Side-chain replacements in a nanobody against an EAL domain-containing protein

The target is an EAL domain-containing protein from Planococcaceae.

Target sequence, possibly a single domain: MRKLFQTGSSVTIEDFSSLRINGPYALLKLGPDFAIISSGEYRIEAIGTDLTVETLSEEVAVFTFTSITAMNVTTGAEKEALHDA

Starting nanobody, numbered sequentially along the chain: EVQLVESGGGLVQPGGSLRLSCAASGFTLNDYRLSWVRQAPGKGLEWVADIIPGLDIIYYVDSVKGRFTISRDNAKKSLYLQMNSLRAEDTAVYYCARGKLRLRPSLDFDHRGQGTLVTVSS

Predicted starting complex, target first:
Amino acid sequence: MRKLFQTGSSVTIEDFSSLRINGPYALLKLGPDFAIISSGEYRIEAIGTDLTVETLSEEVAVFTFTSITAMNVTTGAEKEALHDA
Amino acid sequence: EVQLVESGGGLVQPGGSLRLSCAASGFTLNDYRLSWVRQAPGKGLEWVADIIPGLDIIYYVDSVKGRFTISRDNAKKSLYLQMNSLRAEDTAVYYCARGKLRLRPSLDFDHRGQGTLVTVSS
Repeated sequence: MRKLFQTGSSVTIEDFSSLRINGPYALLKLGPDFAIISSGEYRIEAIGTDLTVETLSEEVAVFTFTSITAMNVTTGAEKEALHDA
Repeated sequence: EVQLVESGGGLVQPGGSLRLSCAASGFTLNDYRLSWVRQAPGKGLEWVADIIPGLDIIYYVDSVKGRFTISRDNAKKSLYLQMNSLRAEDTAVYYCARGKLRLRPSLDFDHRGQGTLVTVSS
């Protein structure tokens, strides 16, 4: 069976310390112990210690913490439902 | 290659002001954490101020808050430190340095300049 690769966004956690975002993104807020990023319809909050920004390109962001202690991924589906095309 | 060149140091009386400049070349400012550090005679390095240009985040050590202002000009590839209300304890060689984009201040730099001497004396 052949799997069709999607070209959409993805979020990957590696070693519970590295956060990789593929696809279009925006940095909403960064601090020493957290990162808040949007990607598509999702808002991604990572909480950890001693954030380093490893990569910021057009469609790849990589953040490293000493450790990640919490992750929250939420959607703005209510706002999208109001935005009729 | 990567270069950082400090200027603007000199002799000044207590209460006076100086503006330090750092000319950067060979890298994109927004990719790095940029810092002013200083070394007083016979002492170790002390972190003074940081800026993360791509995120517009600025930090100061408590002893200089309200007196020193860090800024940058990306078009001129320059970092600045405006030092007001100078005190004798501000006497030091001041270095411009760059490091990884850590959001917490650190002394982990991969490049720094040769320094510029600031002497605060009556």

Every structure and outcome here is a computed prediction, not a laboratory measurement.

1. Is the nanobody a worse binder after Tyr59Ala and Arg104Lys? Yes, it is predicted to bind worse, so the start remains the working design. The binder's Arg104, in CDR3, rests against target Pro32 and forms salt bridges with target Asp33 and Asp50, while its Tyr59, in CDR2, has no lasting contact. The variant cannot be placed reliably on the target. Lysine may span the aspartates less well than arginine, but this trial does not separate the replacements.

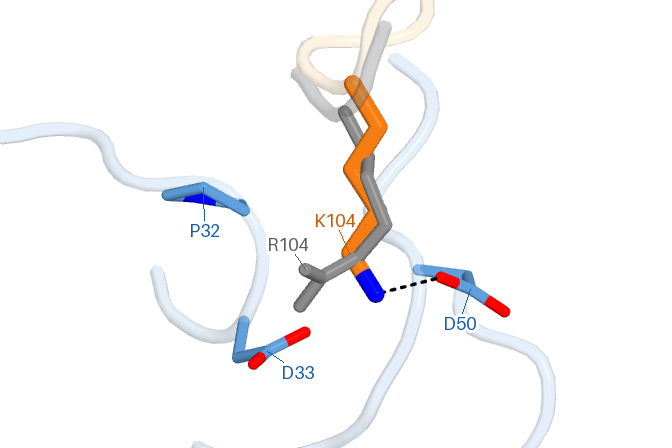
Arg104Lys is shown with the old side chain in gray, the new one in orange and target Pro32, Asp33 and Asp50 in blue. Each close-up shows one of several predicted models, with close polar atoms joined by dashes; the discussion ignores those that don't recur across predictions.

2. Is Leu101Val with Leu103Ile predicted to improve on the working design? No, it is a step backward, with no dependable binding position. In CDR3, Leu101 packs against target Val53, and Leu103 against target Leu30, Gly31 and Leu51. Their backbones also hydrogen-bond to those of Val53 and Leu51, respectively. Both replacements remain hydrophobic, which suggests that shape matters along this target strand.

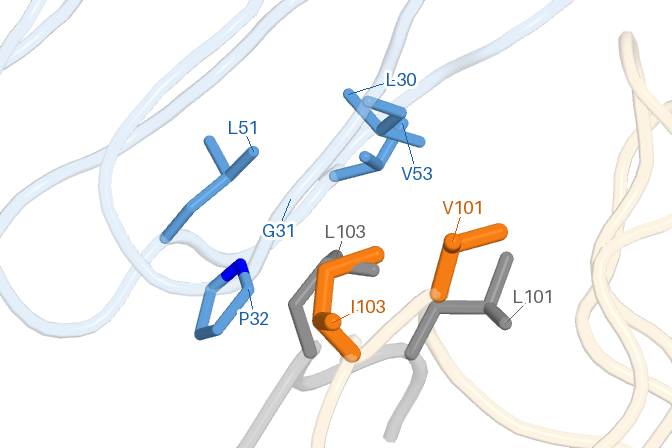
Leu101Val and Leu103Ile appear with target Leu30, Gly31, Pro32, Leu51 and Val53.

3. True or false: Arg102Thr would cost the nanobody some binding? True, predicted binding is lost. The binder's Arg102, in CDR3, lies against target Thr52, and with threonine the fit becomes uncertain. A short, branched side chain may lack the reach to cover that surface.

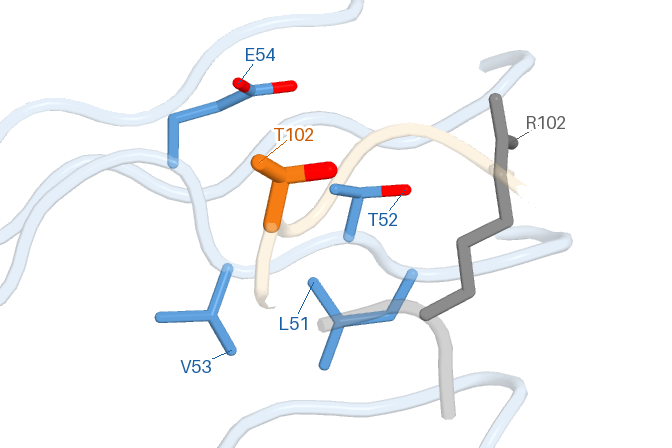
Arg102Thr is laid onto the working design's pose beside target Leu51, Thr52, Val53 and Glu54.

4. Does Leu103Ala make a worse binder than the working design? Yes, it is expected to bind worse, and no clear complex emerges. Alanine's methyl group probably cannot fill the space that leucine occupies against target Leu30, Gly31 and Leu51.

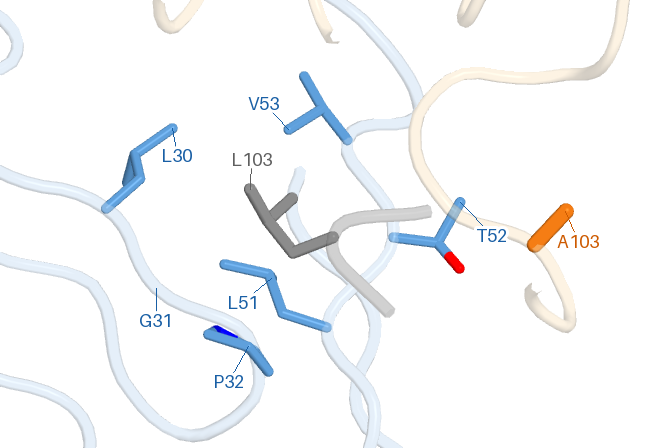
Leu103Ala is overlaid on the working design's pose near target Leu30, Gly31 and Leu51.

5. Would Tyr32Leu with Leu103Phe be an improvement? No, the prediction is a step backward, and the variant's placement is unclear. The binder's Tyr32, in CDR1, makes no steady contact. An aromatic ring at 103 may fit poorly against target Leu30, Gly31 and Leu51, although either replacement could be responsible.

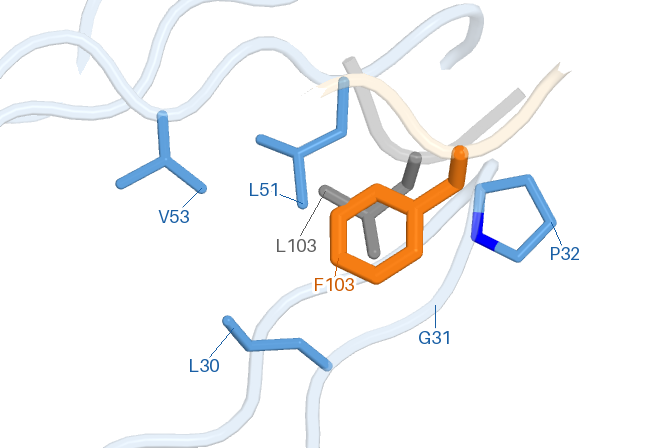
Leu103Phe is drawn among target Leu30, Gly31, Pro32, Leu51 and Val53.

6. True or false: Arg104Tyr would sacrifice some binding? True, computed binding falls, and no reliable arrangement is found. Tyrosine could in principle cover target Pro32, but it has no positive charge to offer target Asp33 and Asp50. Losing those salt bridges is a likely cause.

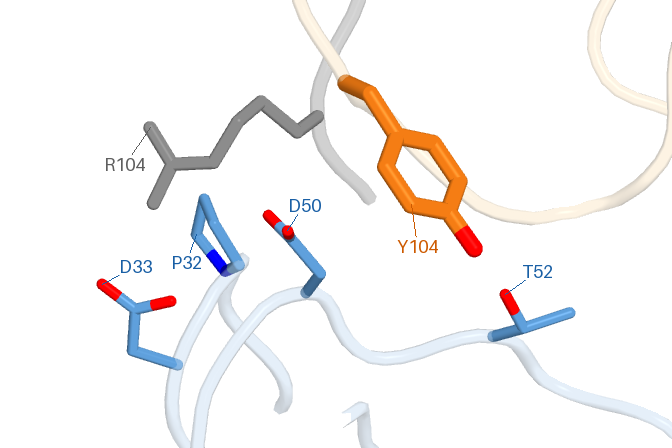
Arg104Tyr is laid onto the working design's pose near target Pro32, Asp33 and Asp50.

7. Is the nanobody a worse binder after Ile57Leu? No, it is predicted to bind about the same. Neither isomer keeps a steady contact with the target from this CDR2 position, and the working design retains Ile57.

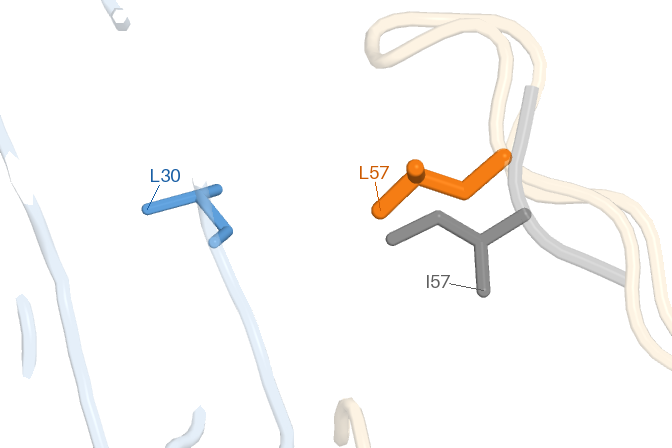
Ile57Leu is shown with target Leu30.

8. Is Arg102Asn with Arg104Leu predicted to be an improvement? No, it is a setback, with no convincing placement. Asparagine shortens the side chain lying against target Thr52, and leucine removes the charge that pairs with target Asp33 and Asp50. Either change could matter beside this acidic patch.

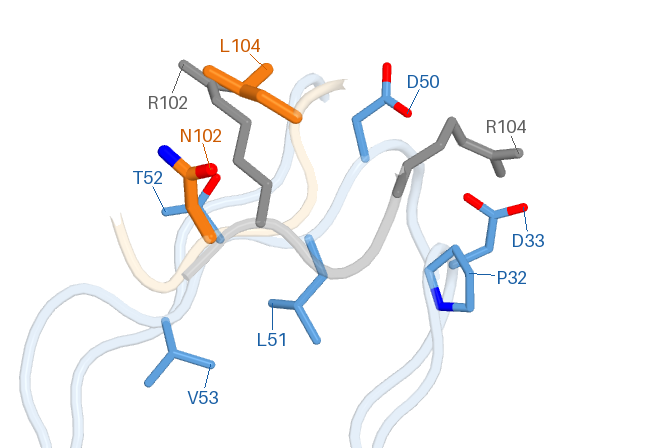
Arg102Asn and Arg104Leu are overlaid on the working design's pose by target Pro32, Asp33, Asp50 and Thr52.

9. True or false: Arg102Lys would cost some binding? False; predicted binding improves, and Lys102 enters the working design. Where arginine only packs against target Thr52, lysine hydrogen-bonds to it and forms a salt bridge with target Asp50, perhaps because its compact charged tip fits between them. Elsewhere, binder Asp31 gains a hydrogen bond to the backbone of target Leu56, while binder Leu103 gives up its packing and backbone hydrogen bond with target Leu51.

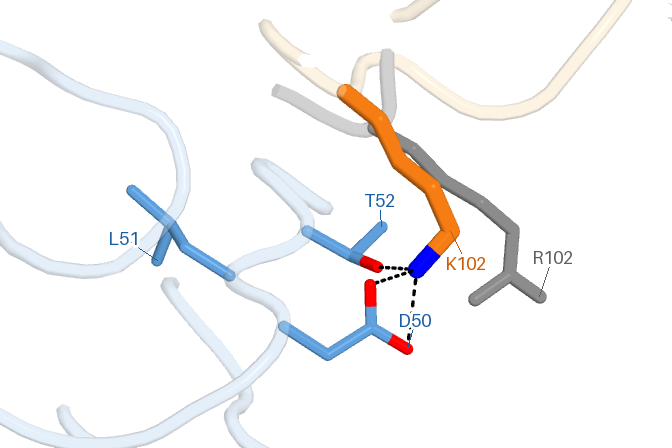
Arg102Lys appears beside target Asp50, Leu51 and Thr52.

10. Does Leu103Phe alone make the new working design a worse binder? Yes, modelled binding is weaker. The binder's Leu103 now sits against target Leu30, Gly31 and Pro32, whereas phenylalanine leaves the complex poorly defined. This trial isolates the replacement and suggests that the rigid ring is too bulky or awkwardly shaped here.

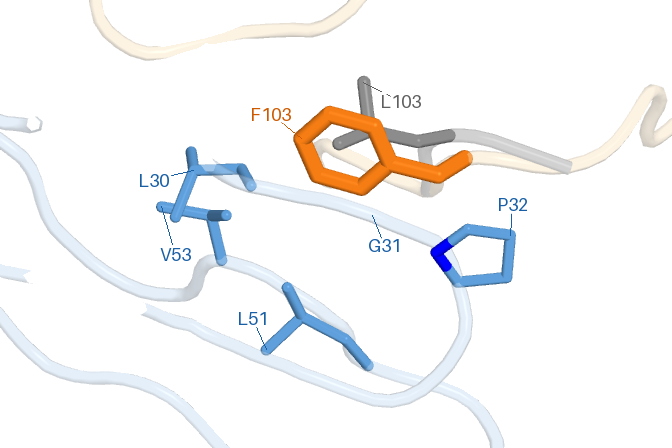
Leu103Phe is shown with target Leu30, Gly31, Pro32, Leu51 and Val53.

11. Is Asp31Thr with Leu101Ile predicted to improve on the working design? Yes, it is an improvement, and both are carried forward. In CDR1, Thr31 loses the aspartate's hydrogen bond to the backbone of target Leu56. The binder's Ile101 keeps leucine's packing and backbone hydrogen bond with target Val53. Isoleucine's preference for strand conformations may help, but the contacts do not explain the gain, and neither replacement can take the credit alone.

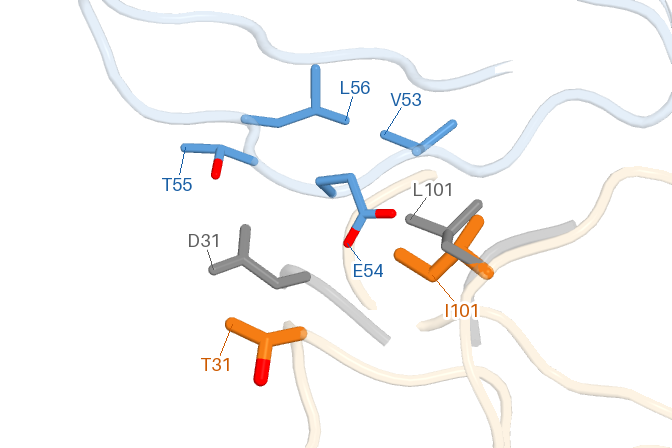
Asp31Thr and Leu101Ile are drawn along target Val53, Glu54, Thr55 and Leu56.

12. True or false: Ile101His with Arg104Phe would weaken binding? True, and the predicted loss is large, with no trustworthy fit. Histidine brings a polar ring to the position facing the target's hydrophobic Val53, and phenylalanine cannot form salt bridges with target Asp33 and Asp50. Both mismatches may contribute.

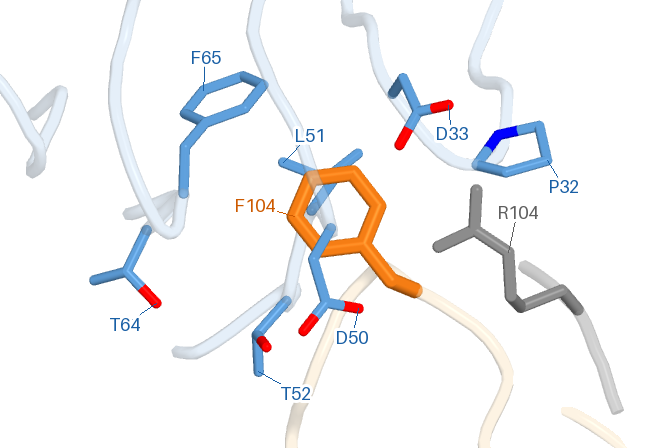
Arg104Phe is laid onto the working design's pose near target Pro32, Asp33 and Asp50.

13. Is the nanobody a worse binder after Ile101Tyr and Lys102Arg? Yes, it is predicted to bind far worse, and its position becomes uncertain. Tyrosine may crowd target Val53 and disturb the backbone pairing there. Arginine returns to a position where, earlier, it lacked lysine's polar contacts with target Asp50 and Thr52.

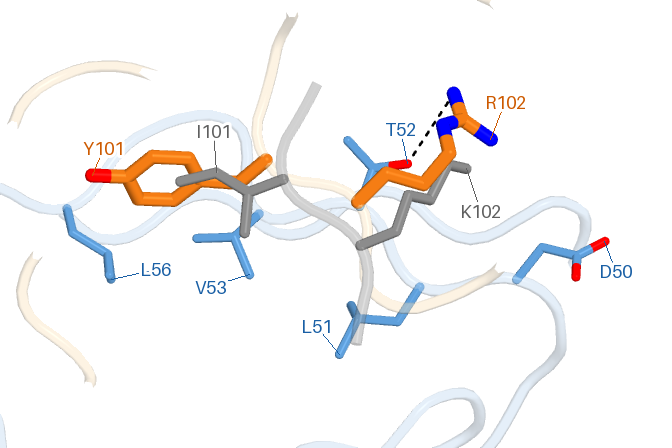
Ile101Tyr and Lys102Arg appear with target Asp50, Thr52, Val53 and Leu56.

14. Would Gly54Ile improve on the working design? Yes, it is a computed improvement and is kept. Glycine has no side chain and makes no lasting contact from this CDR2 position, whereas isoleucine reaches target Leu56. Burying these hydrophobic surfaces together probably accounts for the gain.

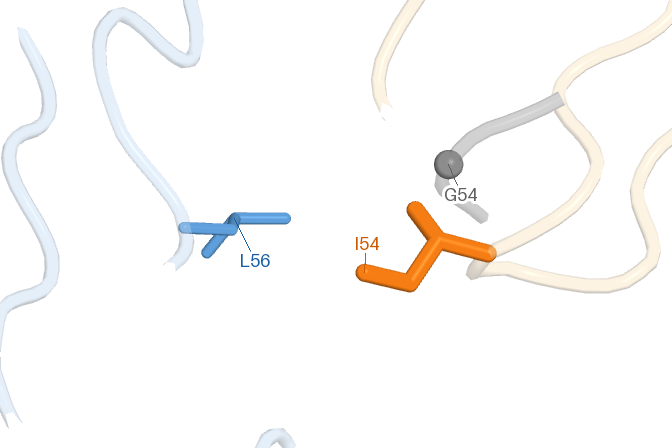
Gly54Ile is shown beside target Leu56.

15. True or false: Ile57Leu with Ser106Thr would cost some binding? False; the nanobody gains predicted binding, and both join the working design. Neither position, in CDR2 and CDR3 respectively, steadily touches the target before or after. Elsewhere, binder Leu55 gains packing against target Leu56 and binder Lys102 against target Thr52, while binder Lys100 loses it against target Glu54. The effect seems indirect. Ile57Leu alone is about neutral in an earlier design, hinting at Ser106Thr or the combination, but the surrounding sequence has since changed.

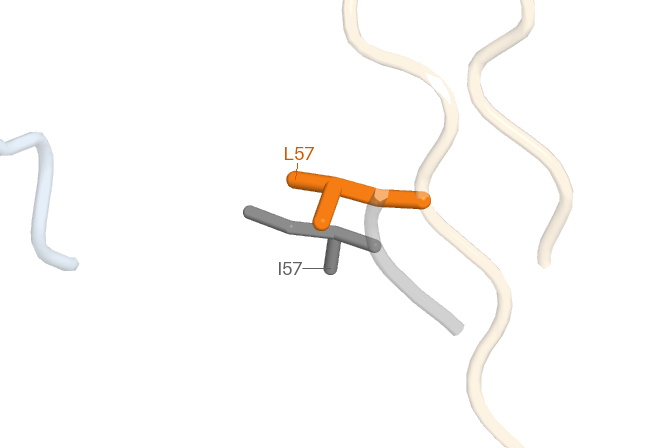
Ile57Leu is shown with no target residue close enough to draw.

16. Do Lys102Asn and Leu103Thr make a worse binder? Yes, a far worse one is predicted. Asn102 keeps a hydrogen bond to target Thr52 but loses the packing there and the salt bridge to target Asp50. Thr103 still touches target Leu30, Gly31 and Pro32, adding a hydrogen bond to the Gly31 backbone. The nanobody also shifts: its Ile54 and Leu55 leave target Leu56 for Leu27, with Leu55 reaching target Leu28 too. The new contacts apparently cannot make up for the lost charge and hydrophobic bulk.

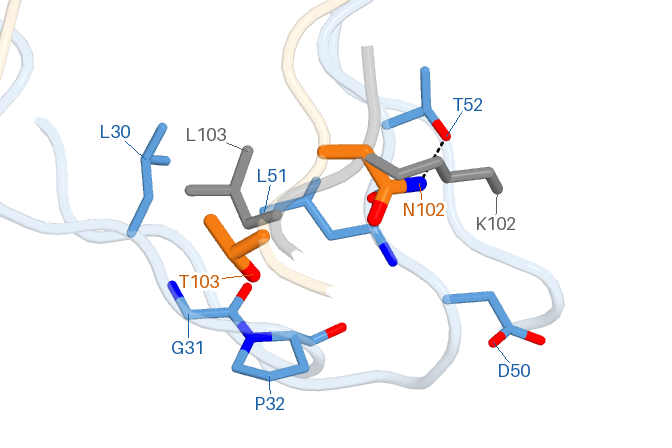
Lys102Asn and Leu103Thr appear with target Leu30, Gly31, Pro32, Asp50 and Thr52.

17. Is Ile54Glu with Leu55Ile predicted to be an improvement? No, it is a large step backward. Glu54 still lies against target Leu56, but brings a charge to a hydrophobic surface. The binder's Leu55 packs against target Leu30 and Leu56, whereas Ile55 only grazes them and target Leu27. The charge, the looser packing or both may be responsible.

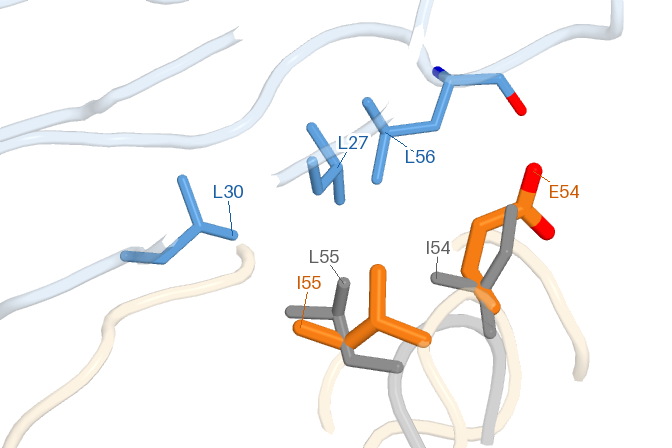
Ile54Glu and Leu55Ile are drawn with target Leu27, Leu30 and Leu56.

The best design overall is the working design from trial 15, carrying Asp31Thr, Gly54Ile, Ile57Leu, Leu101Ile, Arg102Lys and Ser106Thr. It is predicted to bind far better than the start, with a confidently modelled interface.

Its sequence: EVQLVESGGGLVQPGGSLRLSCAASGFTLNTYRLSWVRQAPGKGLEWVADIIPILDLIYYVDSVKGRFTISRDNAKKSLYLQMNSLRAEDTAVYYCARGKIKLRPTLDFDHRGQGTLVTVSS

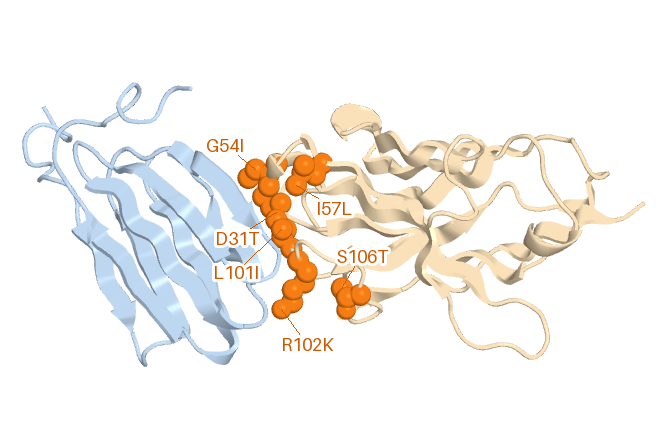
The whole final complex shows the target in pale blue, the binder in pale orange and the side chains that differ from the start as orange spheres.

What does this target want from a binder? The predictions favor a CDR3 that pairs with the target strand at Val53, with binder positions 101 to 104 carrying much of the interface and Lys100 adding packing against target Thr52. They favor an aliphatic residue such as isoleucine at 101 against target Val53, lysine at 102 for target Asp50 and Thr52, leucine at 103 against target Leu30, Gly31 and Pro32, and arginine at 104 for target Asp33 and Asp50. In CDR2, they favor hydrophobic Ile54 and Leu55, which together cover target Leu56 and Leu30.

The predictions argue against alanine or phenylalanine at 103, threonine or arginine in place of Lys102, and tyrosine at 104. With less certainty, because the evidence comes from paired replacements, they also disfavor rings at 101, asparagine at 102, isoleucine or threonine at 103, the other replacements tried at 104, glutamate at 54 and isoleucine at 55.